User: How can a small helical protein grip a surface where greasy side chains lie among acidic groups and exposed backbone? The target is a PqqD family protein from the TACK group, and the binder has 94 residues.

Target: MESGEVPGPRWNEVYRKKGVEVGVDKGDFIIAVDEERAYALAPAVYYVWSMCDGETSIGKIVENIAQNIEEEIDINTLYNAVVDIIDKLVEVSLLEKVS

Starting binder: ILEMFRPQATYFFKAFVIIRQAVETGEGDPEEILALAEKVIPELEDFIEEVRQAVKEEGEPPSVEVLIFQLNLKHILSYLKAAKEYLKEVIANN

This is the structural model for those sequences.
């Protein structure tokens, strides 16, 4: 990767989590969007959701994961996985874009 | 690989949510929540090592999903240790 380049154009985007944590069921975290809708988030999805605090960029999330796992991972693969998770969470109103 | 750990993971995730909610709201008996944290911490340390060994035995690079699962467990452990120390202070100052 050339100096100053990042894995993709959304590296500096920031998202903020929405919804209320209501419990755990069968290994998934249960998040209520409102009184009528709740979603089961697999652990990896929950981890990303929980990091979206309105100040932490996608790039910082990716770097946090990469720095704290024991295995080396292709940073582009990780970036794409995080972006995919974020987009799915936006679709169900569990994340909103801040910037 | 994650499917084999689902029941054990559920136990730790439930304990985490219970303890975090008690800490964040100040509700519940802090001595009971501290006792739960003290019980769960060494069990989670053992579980994290069990997961690590199972992942190592696969012999292939783990998926992103598996790596983040492992990271999540370590993050929960760190939280529980901090919560334990906080609860000790709450009890000592009561």
């Amino acid at each position: 990767m050339e100096s100053g380049e990042v894995p993709g154009p959304r590296w500096n985007e920031v998202y903020r989590k929405k919804g209320v944590e209501v419990g755990v069921d069968k290994g998934d975290f249960i998040i209520a969007v409102d009184e009528e809708r709740a979603y089961a988030l697999a652990p990896a999805v929950y981890y990303v959701w929980s990091m979206c605090d309105g100040e932490t960029s996608i790039g910082k999330i990716v770097e946090n994961i990469a720095q704290n796992i024991e295995e080396e991972i292709d940073i582009n693969t990780l970036y794409n996985a995080v972006v995919d998770i974020i987009d799915k969470l936006v679709e169900v109103s569990l994340l909103e874009k801040v910037s | 690989i994650l499917e084999m750990f689902r029941p054990q993971a559920t136990y730790f995730f439930k304990a985490f949510v219970i303890i975090r909610q008690a800490v964040e709201t100040g509700e519940g008996d802090p001595e009971e929540i501290l006792a739960l944290a003290e019980k769960v911490i060494p069990e989670l340390e053992d579980f994290i090592e069990e997961v690590r060994q199972a992942v190592k035995e696969e012999g292939e690079p783990p998926s992103v999903e598996v790596l983040i699962f492992q990271l999540n467990l370590k993050h929960i452990l760190s939280y529980l240790k901090a919560a334990k120390e906080y609860l000790k202070e709450v009890i000592a100052n009561n």

Model: It has to bury nonpolar surface while leaving polar groups with partners or water. At the start, binder helix 1 lies mainly against the target's strands and the loop between them, while helix 3 meets its helices and an acidic loop. Every structure here, and every gain, loss or lack of change, is a computational estimate and not a measurement.

User: What does phenylalanine 13 to valine do in helix 1?

Model: This mutant is a far poorer predicted binder than the start. Phe13 rests against the target's Val24, Gly27, Phe29 and Pro43, and with valine no reliable bound arrangement emerges. A broad ring probably bridges these residues in a way that a short side chain cannot.

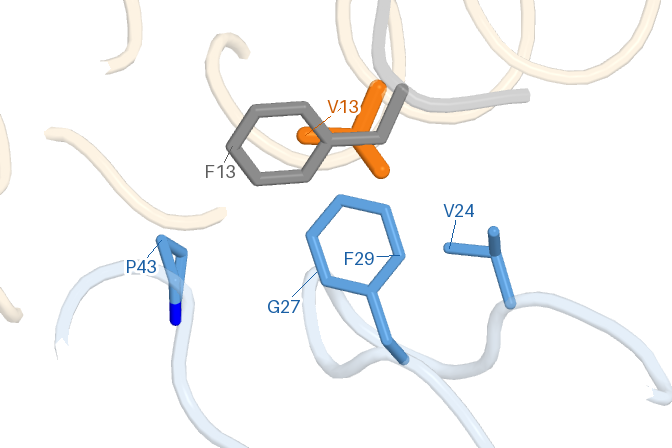
Phenylalanine 13 to valine, with the old side chain gray, the new one orange, and target Val24, Gly27, Phe29 and Pro43 blue. Only one of the repeated predictions is pictured each time, with dashes for its possible hydrogen bonds; only those that persist from model to model count as bonds in the text.

User: And isoleucine 68 to leucine, in helix 3?

Model: The mutation is computed to be favorable and is carried forward. Both isomers touch target Ala44, Tyr47 and Ile65, but moving the branch away from the backbone may let the helix settle better. Binder Val64 now reaches target Ala81, binder His75 hydrogen-bonds to target Tyr47, and binder Arg52 replaces Lys74 in a salt bridge with target Glu70.

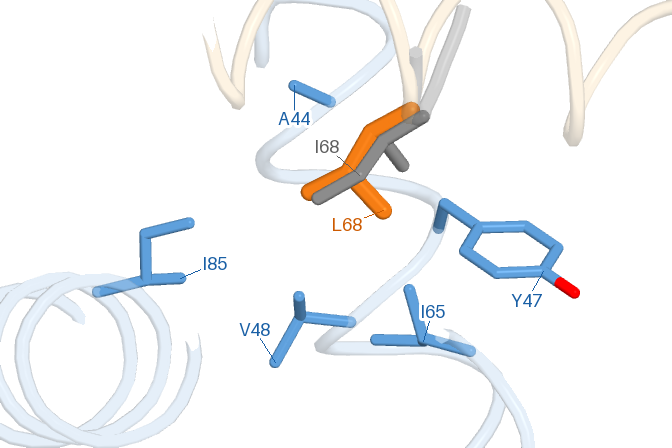
Isoleucine 68 to leucine, among target Ala44, Tyr47, Val48, Ile65 and Ile85.

User: How about leucine 71 to asparagine, a turn further along?

Model: Against the best design so far, it is computed to be strongly unfavorable. Leu71 lies against target Tyr47, Ile65 and Asn68. Asparagine keeps the Tyr47 contact and hydrogen-bonds to the Ile65 backbone, while binder Lys74 gains a hydrogen bond and Asn72 and His75 lose theirs. The new polar links apparently cannot replace buried hydrocarbon.

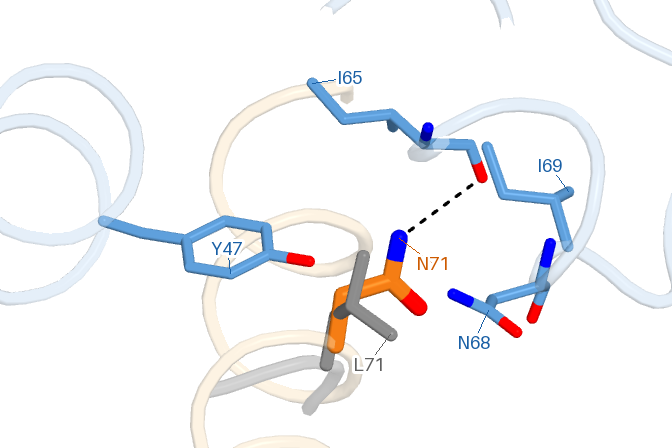
Leucine 71 to asparagine, beside target Tyr47, Ile65, Asn68 and Ile69.

User: What happens with arginine 20 to asparagine in helix 1?

Model: That gives a poorer predicted binder. Arg20 forms a salt bridge with target Glu21 and a hydrogen bond with target Tyr46, whereas the short, neutral asparagine only grazes Glu21. Binder Phe16 and Val17 pick up contacts, but these seem too little to offset the missing charge pair.

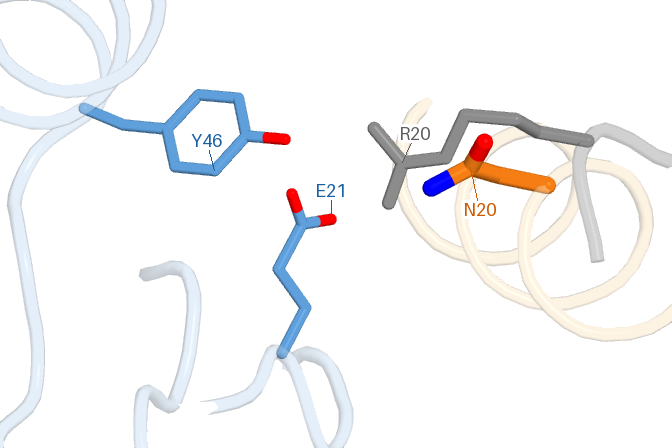
Arginine 20 to asparagine, with target Glu21 and Tyr46.

User: Back in helix 3, what about leucine 68 to tyrosine?

Model: It is a much poorer predicted binder. Tyrosine still meets target Ala44 and Ile65, but trades Tyr47 for Leu78. Binder Arg52, Val64 and His75 lose the interactions that arrived with leucine, although helix 1 gains some packing. The large ring probably disturbs how helix 3 sits.

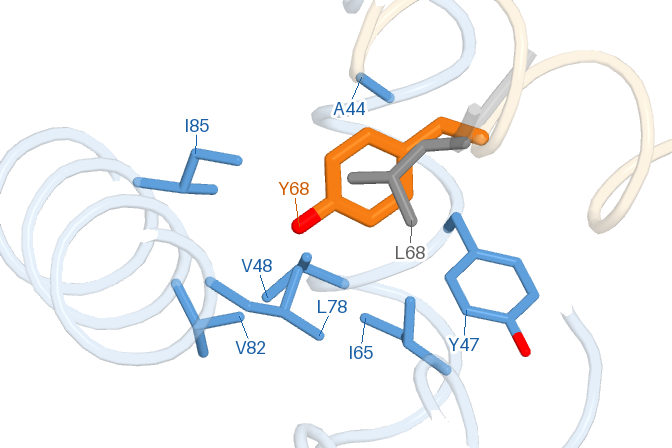
Leucine 68 to tyrosine, among target residues including Ala44, Tyr47, Ile65 and Leu78.

User: And leucine 68 to lysine?

Model: This is computed to be highly unfavorable. Leucine's place against target Ala44, Tyr47 and Ile65 gives way to a complex too uncertain to interpret. A likely cause is the cost of stripping water from a charged amine in a nonpolar hollow, and Leu68 stays.

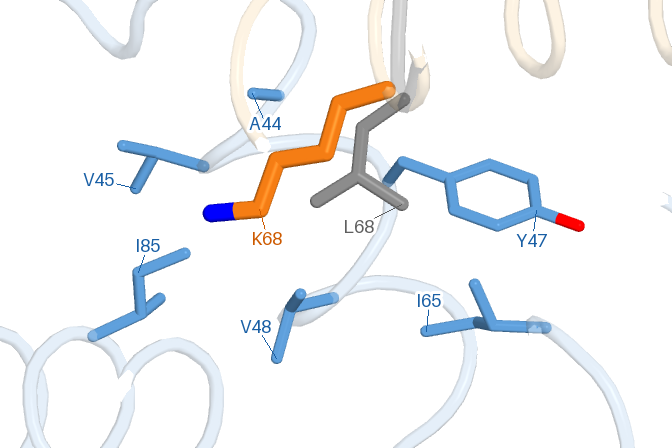
Leucine 68 to lysine, laid onto the earlier design's pose near target Ala44, Tyr47 and Ile65.

User: Does arginine 6 to lysine, early in helix 1, matter?

Model: The computed effect is about neutral, so arginine is retained. Arg6 leans on target Lys26 and hydrogen-bonds to its backbone, while lysine merely brushes target Lys26, Gly27 and Asp28. Those arginine contacts may be worth little because water competes for them.

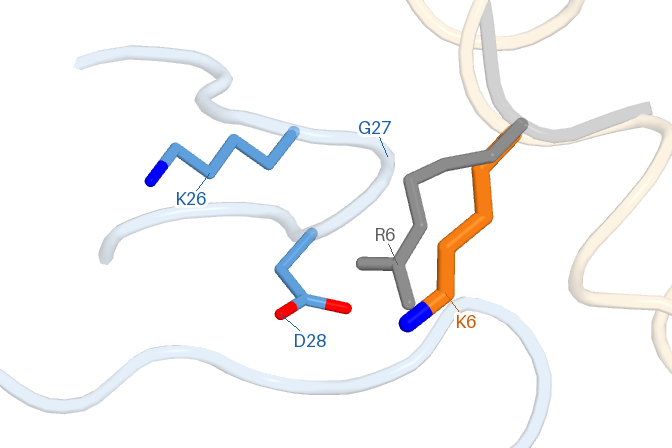
Arginine 6 to lysine, by target Lys26, Gly27 and Asp28.

User: What about lysine 14 to tyrosine, on the same helix?

Model: The mutant is a poorer predicted binder. Lys14 rests on target Val24, presumably through its hydrocarbon stem, and tyrosine hardly meets that residue. Binder His75 also loses its hydrogen bond to target Tyr47. A flat, rigid ring may fit here less easily than an aliphatic chain.

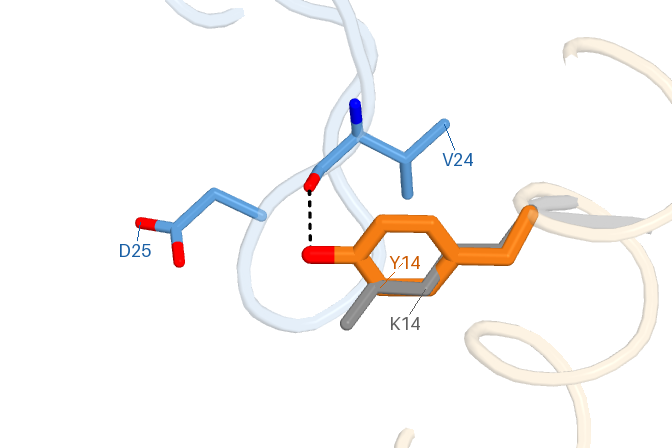
Lysine 14 to tyrosine, near target Val24 and Asp25.

User: How does proline 62 to asparagine fare, in the loop before helix 3?

Model: It is computed to be unfavorable. Pro62 sits against target Glu71, a contact that asparagine nearly loses, and the salt bridge from binder Arg52 to target Glu70 disappears. Proline restricts the backbone, so it may hold this loop in position opposite the target's acidic loop.

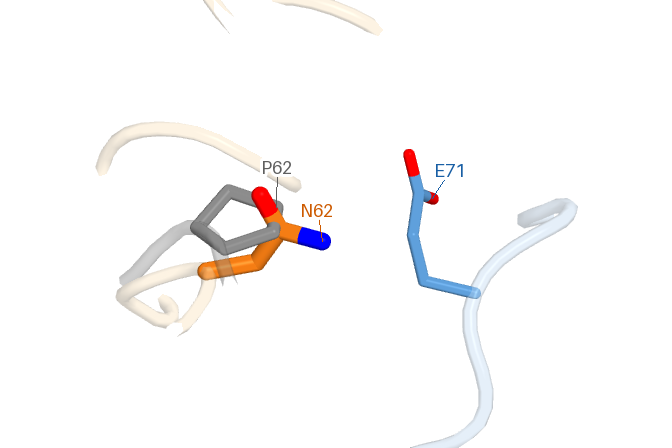
Proline 62 to asparagine, next to target Glu71.

User: What does leucine 71 to valine give?

Model: A poorer predicted binder, though the drop is smaller than with asparagine. Valine keeps target Tyr47 and Asn68 but no longer reaches Ile65. Taken together, the two mutants suggest that this position needs both nonpolar character and leucine's length.

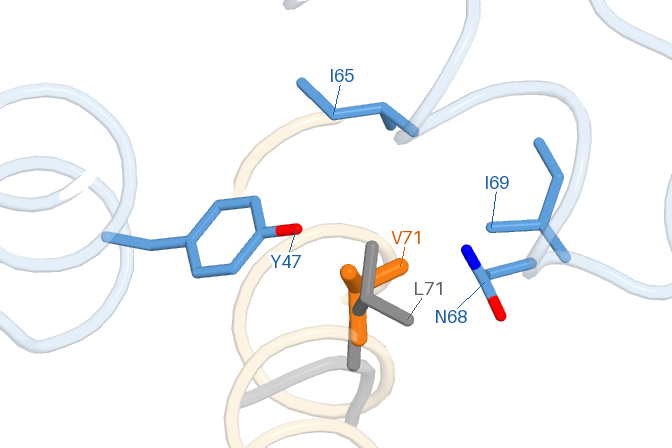
Leucine 71 to valine, beside target Tyr47, Ile65, Asn68 and Ile69.

User: And arginine 20 to lysine?

Model: This mutant is a better predicted binder and becomes the best design so far, carrying Leu68 and Lys20. Lysine preserves the salt bridge to target Glu21 without the hydrogen bond to Tyr46. Binder Phe16 now lies against target Phe29 and Tyr46, and binder Val17 against target Val24, although Asn72 and His75 in helix 3 lose hydrogen bonds. Asparagine at 20 allowed similar packing, so the benefit plausibly comes from making room while keeping the charge.

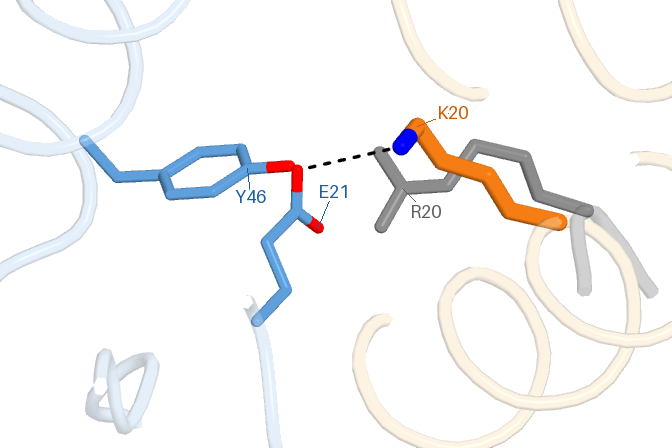
Arginine 20 to lysine, with target Glu21 and Tyr46.

User: What about valine 64 to alanine, near the start of helix 3?

Model: The mutation is computed to be very unfavorable. Val64 touches target Ala81, which alanine can scarcely reach, and no other contact changes. Removing two methyl groups probably leaves a gap, though that local loss does not obviously explain so large an effect.

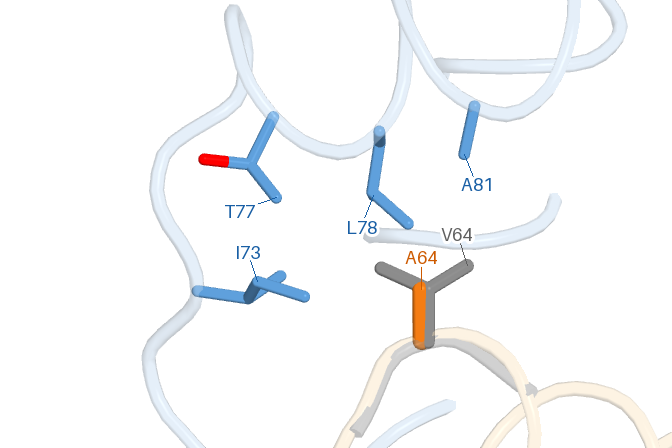
Valine 64 to alanine, facing target Ile73, Thr77, Leu78 and Ala81.

User: Further along that helix, how does asparagine 72 to tyrosine do?

Model: It makes a far poorer predicted binder. Asn72 touches target Tyr47, and tyrosine extends to Phe29 and Tyr46 as well. However, binder Phe16 loses those same two rings, and binder Val17 loses target Val24. The new side chain seems to compete with helix 1 for surface that was already covered.

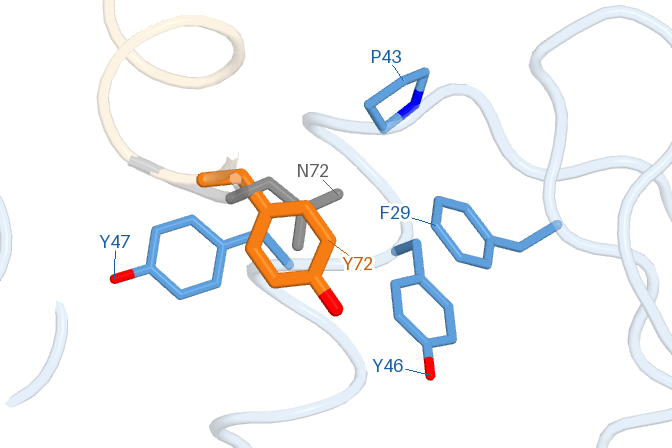
Asparagine 72 to tyrosine, among target Phe29, Pro43, Tyr46 and Tyr47.

User: And threonine 10 to tyrosine, in helix 1?

Model: Predicted binding is essentially unchanged, and threonine stays. Thr10 hydrogen-bonds to the backbone of target Gly27, whereas tyrosine spreads over target Val24, Asp25, Lys26 and Gly27. Binder Arg6 and Lys14 lose their packing on that stretch, so gains and losses may cancel.

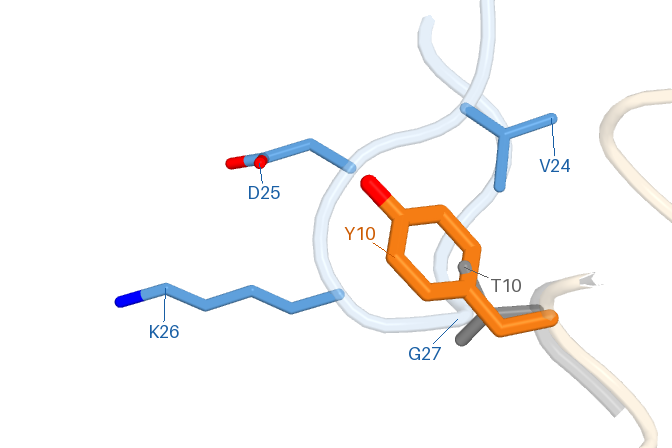
Threonine 10 to tyrosine, along target Val24, Asp25, Lys26 and Gly27.

User: What does phenylalanine 69 to leucine do in helix 3?

Model: That is computed to be strongly unfavorable. Phe69 rests on target Pro43, while leucine finds no consistent partner. Some contacts appear elsewhere, but binder Val64 leaves target Ala81 and binder Arg6 loses a salt bridge to target Asp28. Aromatic faces pair well with proline rings, which may be why being nonpolar is not enough here.

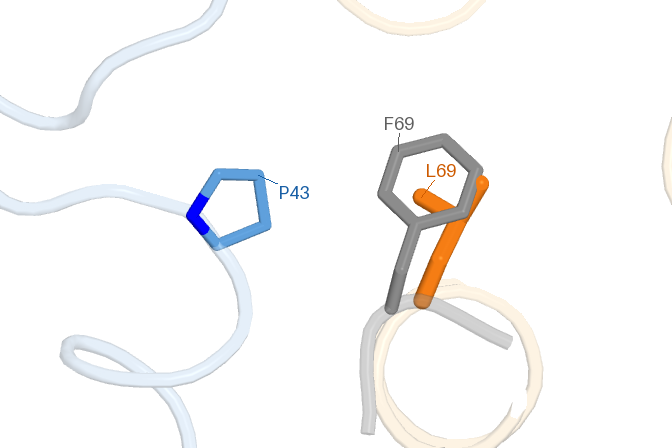
Phenylalanine 69 to leucine, beside target Pro43.

User: How about valine 17 to histidine, in helix 1?

Model: It is computed to be favorable, and His17 joins the best design so far. Valine touches target Val24 and Phe29, while histidine lies along the strand at target Glu21, Val22 and Gly23. Its flat, polar ring may suit the backbone left open by glycine. The gain comes despite losing a salt bridge from binder Arg6 to target Asp28 and a hydrogen bond from binder Gln21 to the target Glu21 backbone.

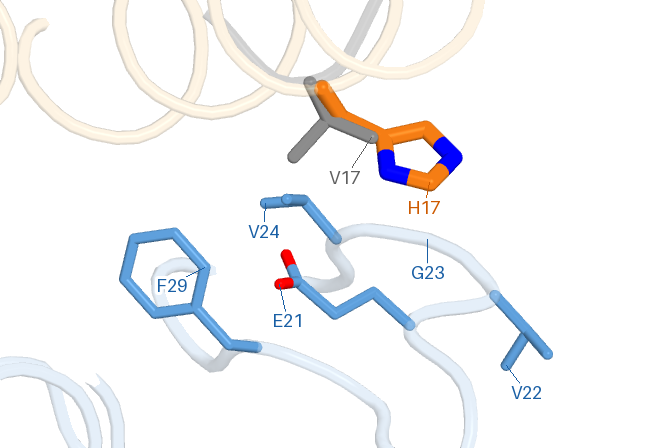
Valine 17 to histidine, with target Glu21, Val22, Gly23, Val24 and Phe29.

User: Next door, what about phenylalanine 16 to tyrosine?

Model: The mutant is neither a better nor a poorer predicted binder, so Phe16 remains. Either ring meets target Phe29 and Tyr46, and tyrosine adds a hydrogen bond to Tyr46. That bond may only repay the cost of taking the hydroxyl out of water.

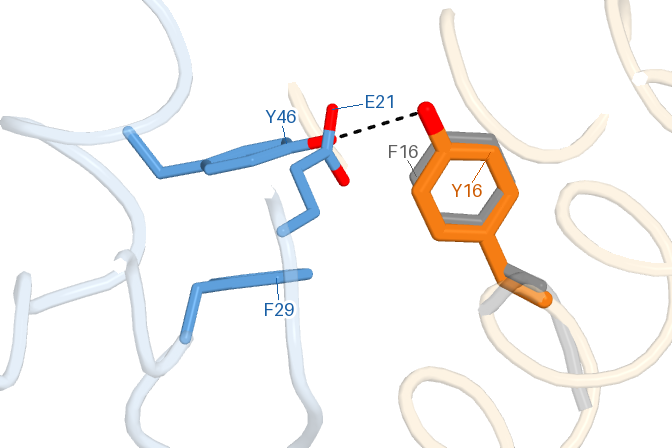
Phenylalanine 16 to tyrosine, near target Glu21, Phe29 and Tyr46.

User: And lysine 14 to isoleucine?

Model: This is computed to be roughly neutral and is not kept. Isoleucine touches target Val24 as lysine does. Since tyrosine weakened that contact and fared worse, aliphatic packing appears to matter more here than positive charge.

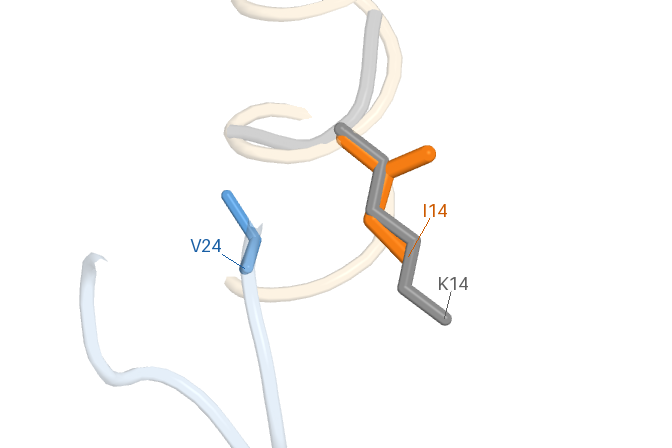
Lysine 14 to isoleucine, against target Val24.

User: What happens with phenylalanine 13 to lysine?

Model: The result is a far poorer predicted binder. Without the ring against target Val24, Gly27, Phe29 and Pro43, the binder cannot be placed with any certainty, just as with valine. Neither a small hydrophobe nor a long charged chain seems able to replace that aromatic surface.

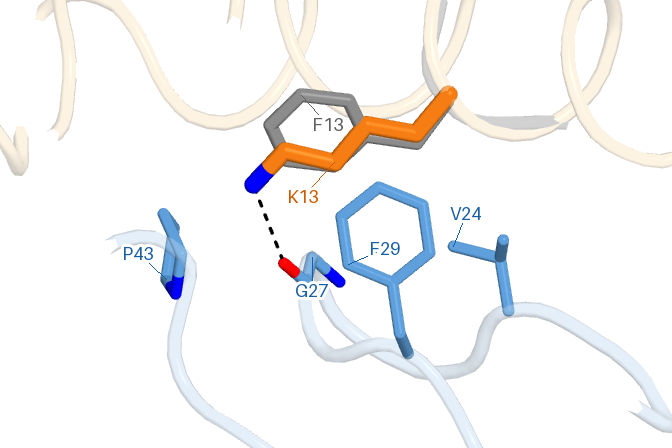
Phenylalanine 13 to lysine, with target Val24, Gly27, Phe29 and Pro43.

User: Which design comes out best overall?

Model: The one combining isoleucine 68 to leucine, arginine 20 to lysine and valine 17 to histidine. It is a far better predicted binder than the start, and its interface is modelled with confidence.

Its sequence: ILEMFRPQATYFFKAFHIIKQAVETGEGDPEEILALAEKVIPELEDFIEEVRQAVKEEGEPPSVEVLLFQLNLKHILSYLKAAKEYLKEVIANN

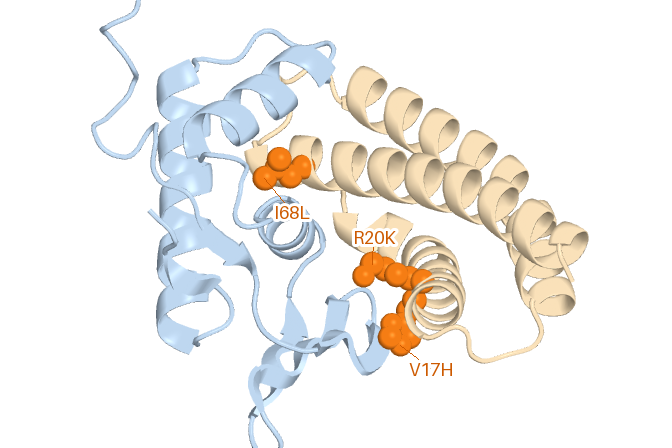
The whole final complex, with the target pale blue, the binder pale orange and the side chains that differ from the start as orange spheres.

User: So what does this target want from a binder?

Model: The predictions favor a closely fitted nonpolar core. Binder Phe13 supplies a ring between target Val24, Phe29 and Pro43, and binder Phe69 another against Pro43. Helix 3 does best with aliphatic side chains of particular sizes: leucines at 68 and 71 against target Tyr47 and Ile65, and valine at 64 against target Ala81.

Around that core, they favor lysine at binder position 20 to pair with target Glu21, histidine at 17 along the target strand, and proline at 62 beside the acidic loop. There is more freedom at binder positions 6 and 10, while 14 accepts lysine or isoleucine and 16 accepts phenylalanine or tyrosine.

They argue against shrinking the core side chains, putting polar or charged groups in their place, or removing the charge at 20. Tyrosine is also best avoided at binder positions 14, 68 and 72, where its bulk appears to cost contacts that are already in place.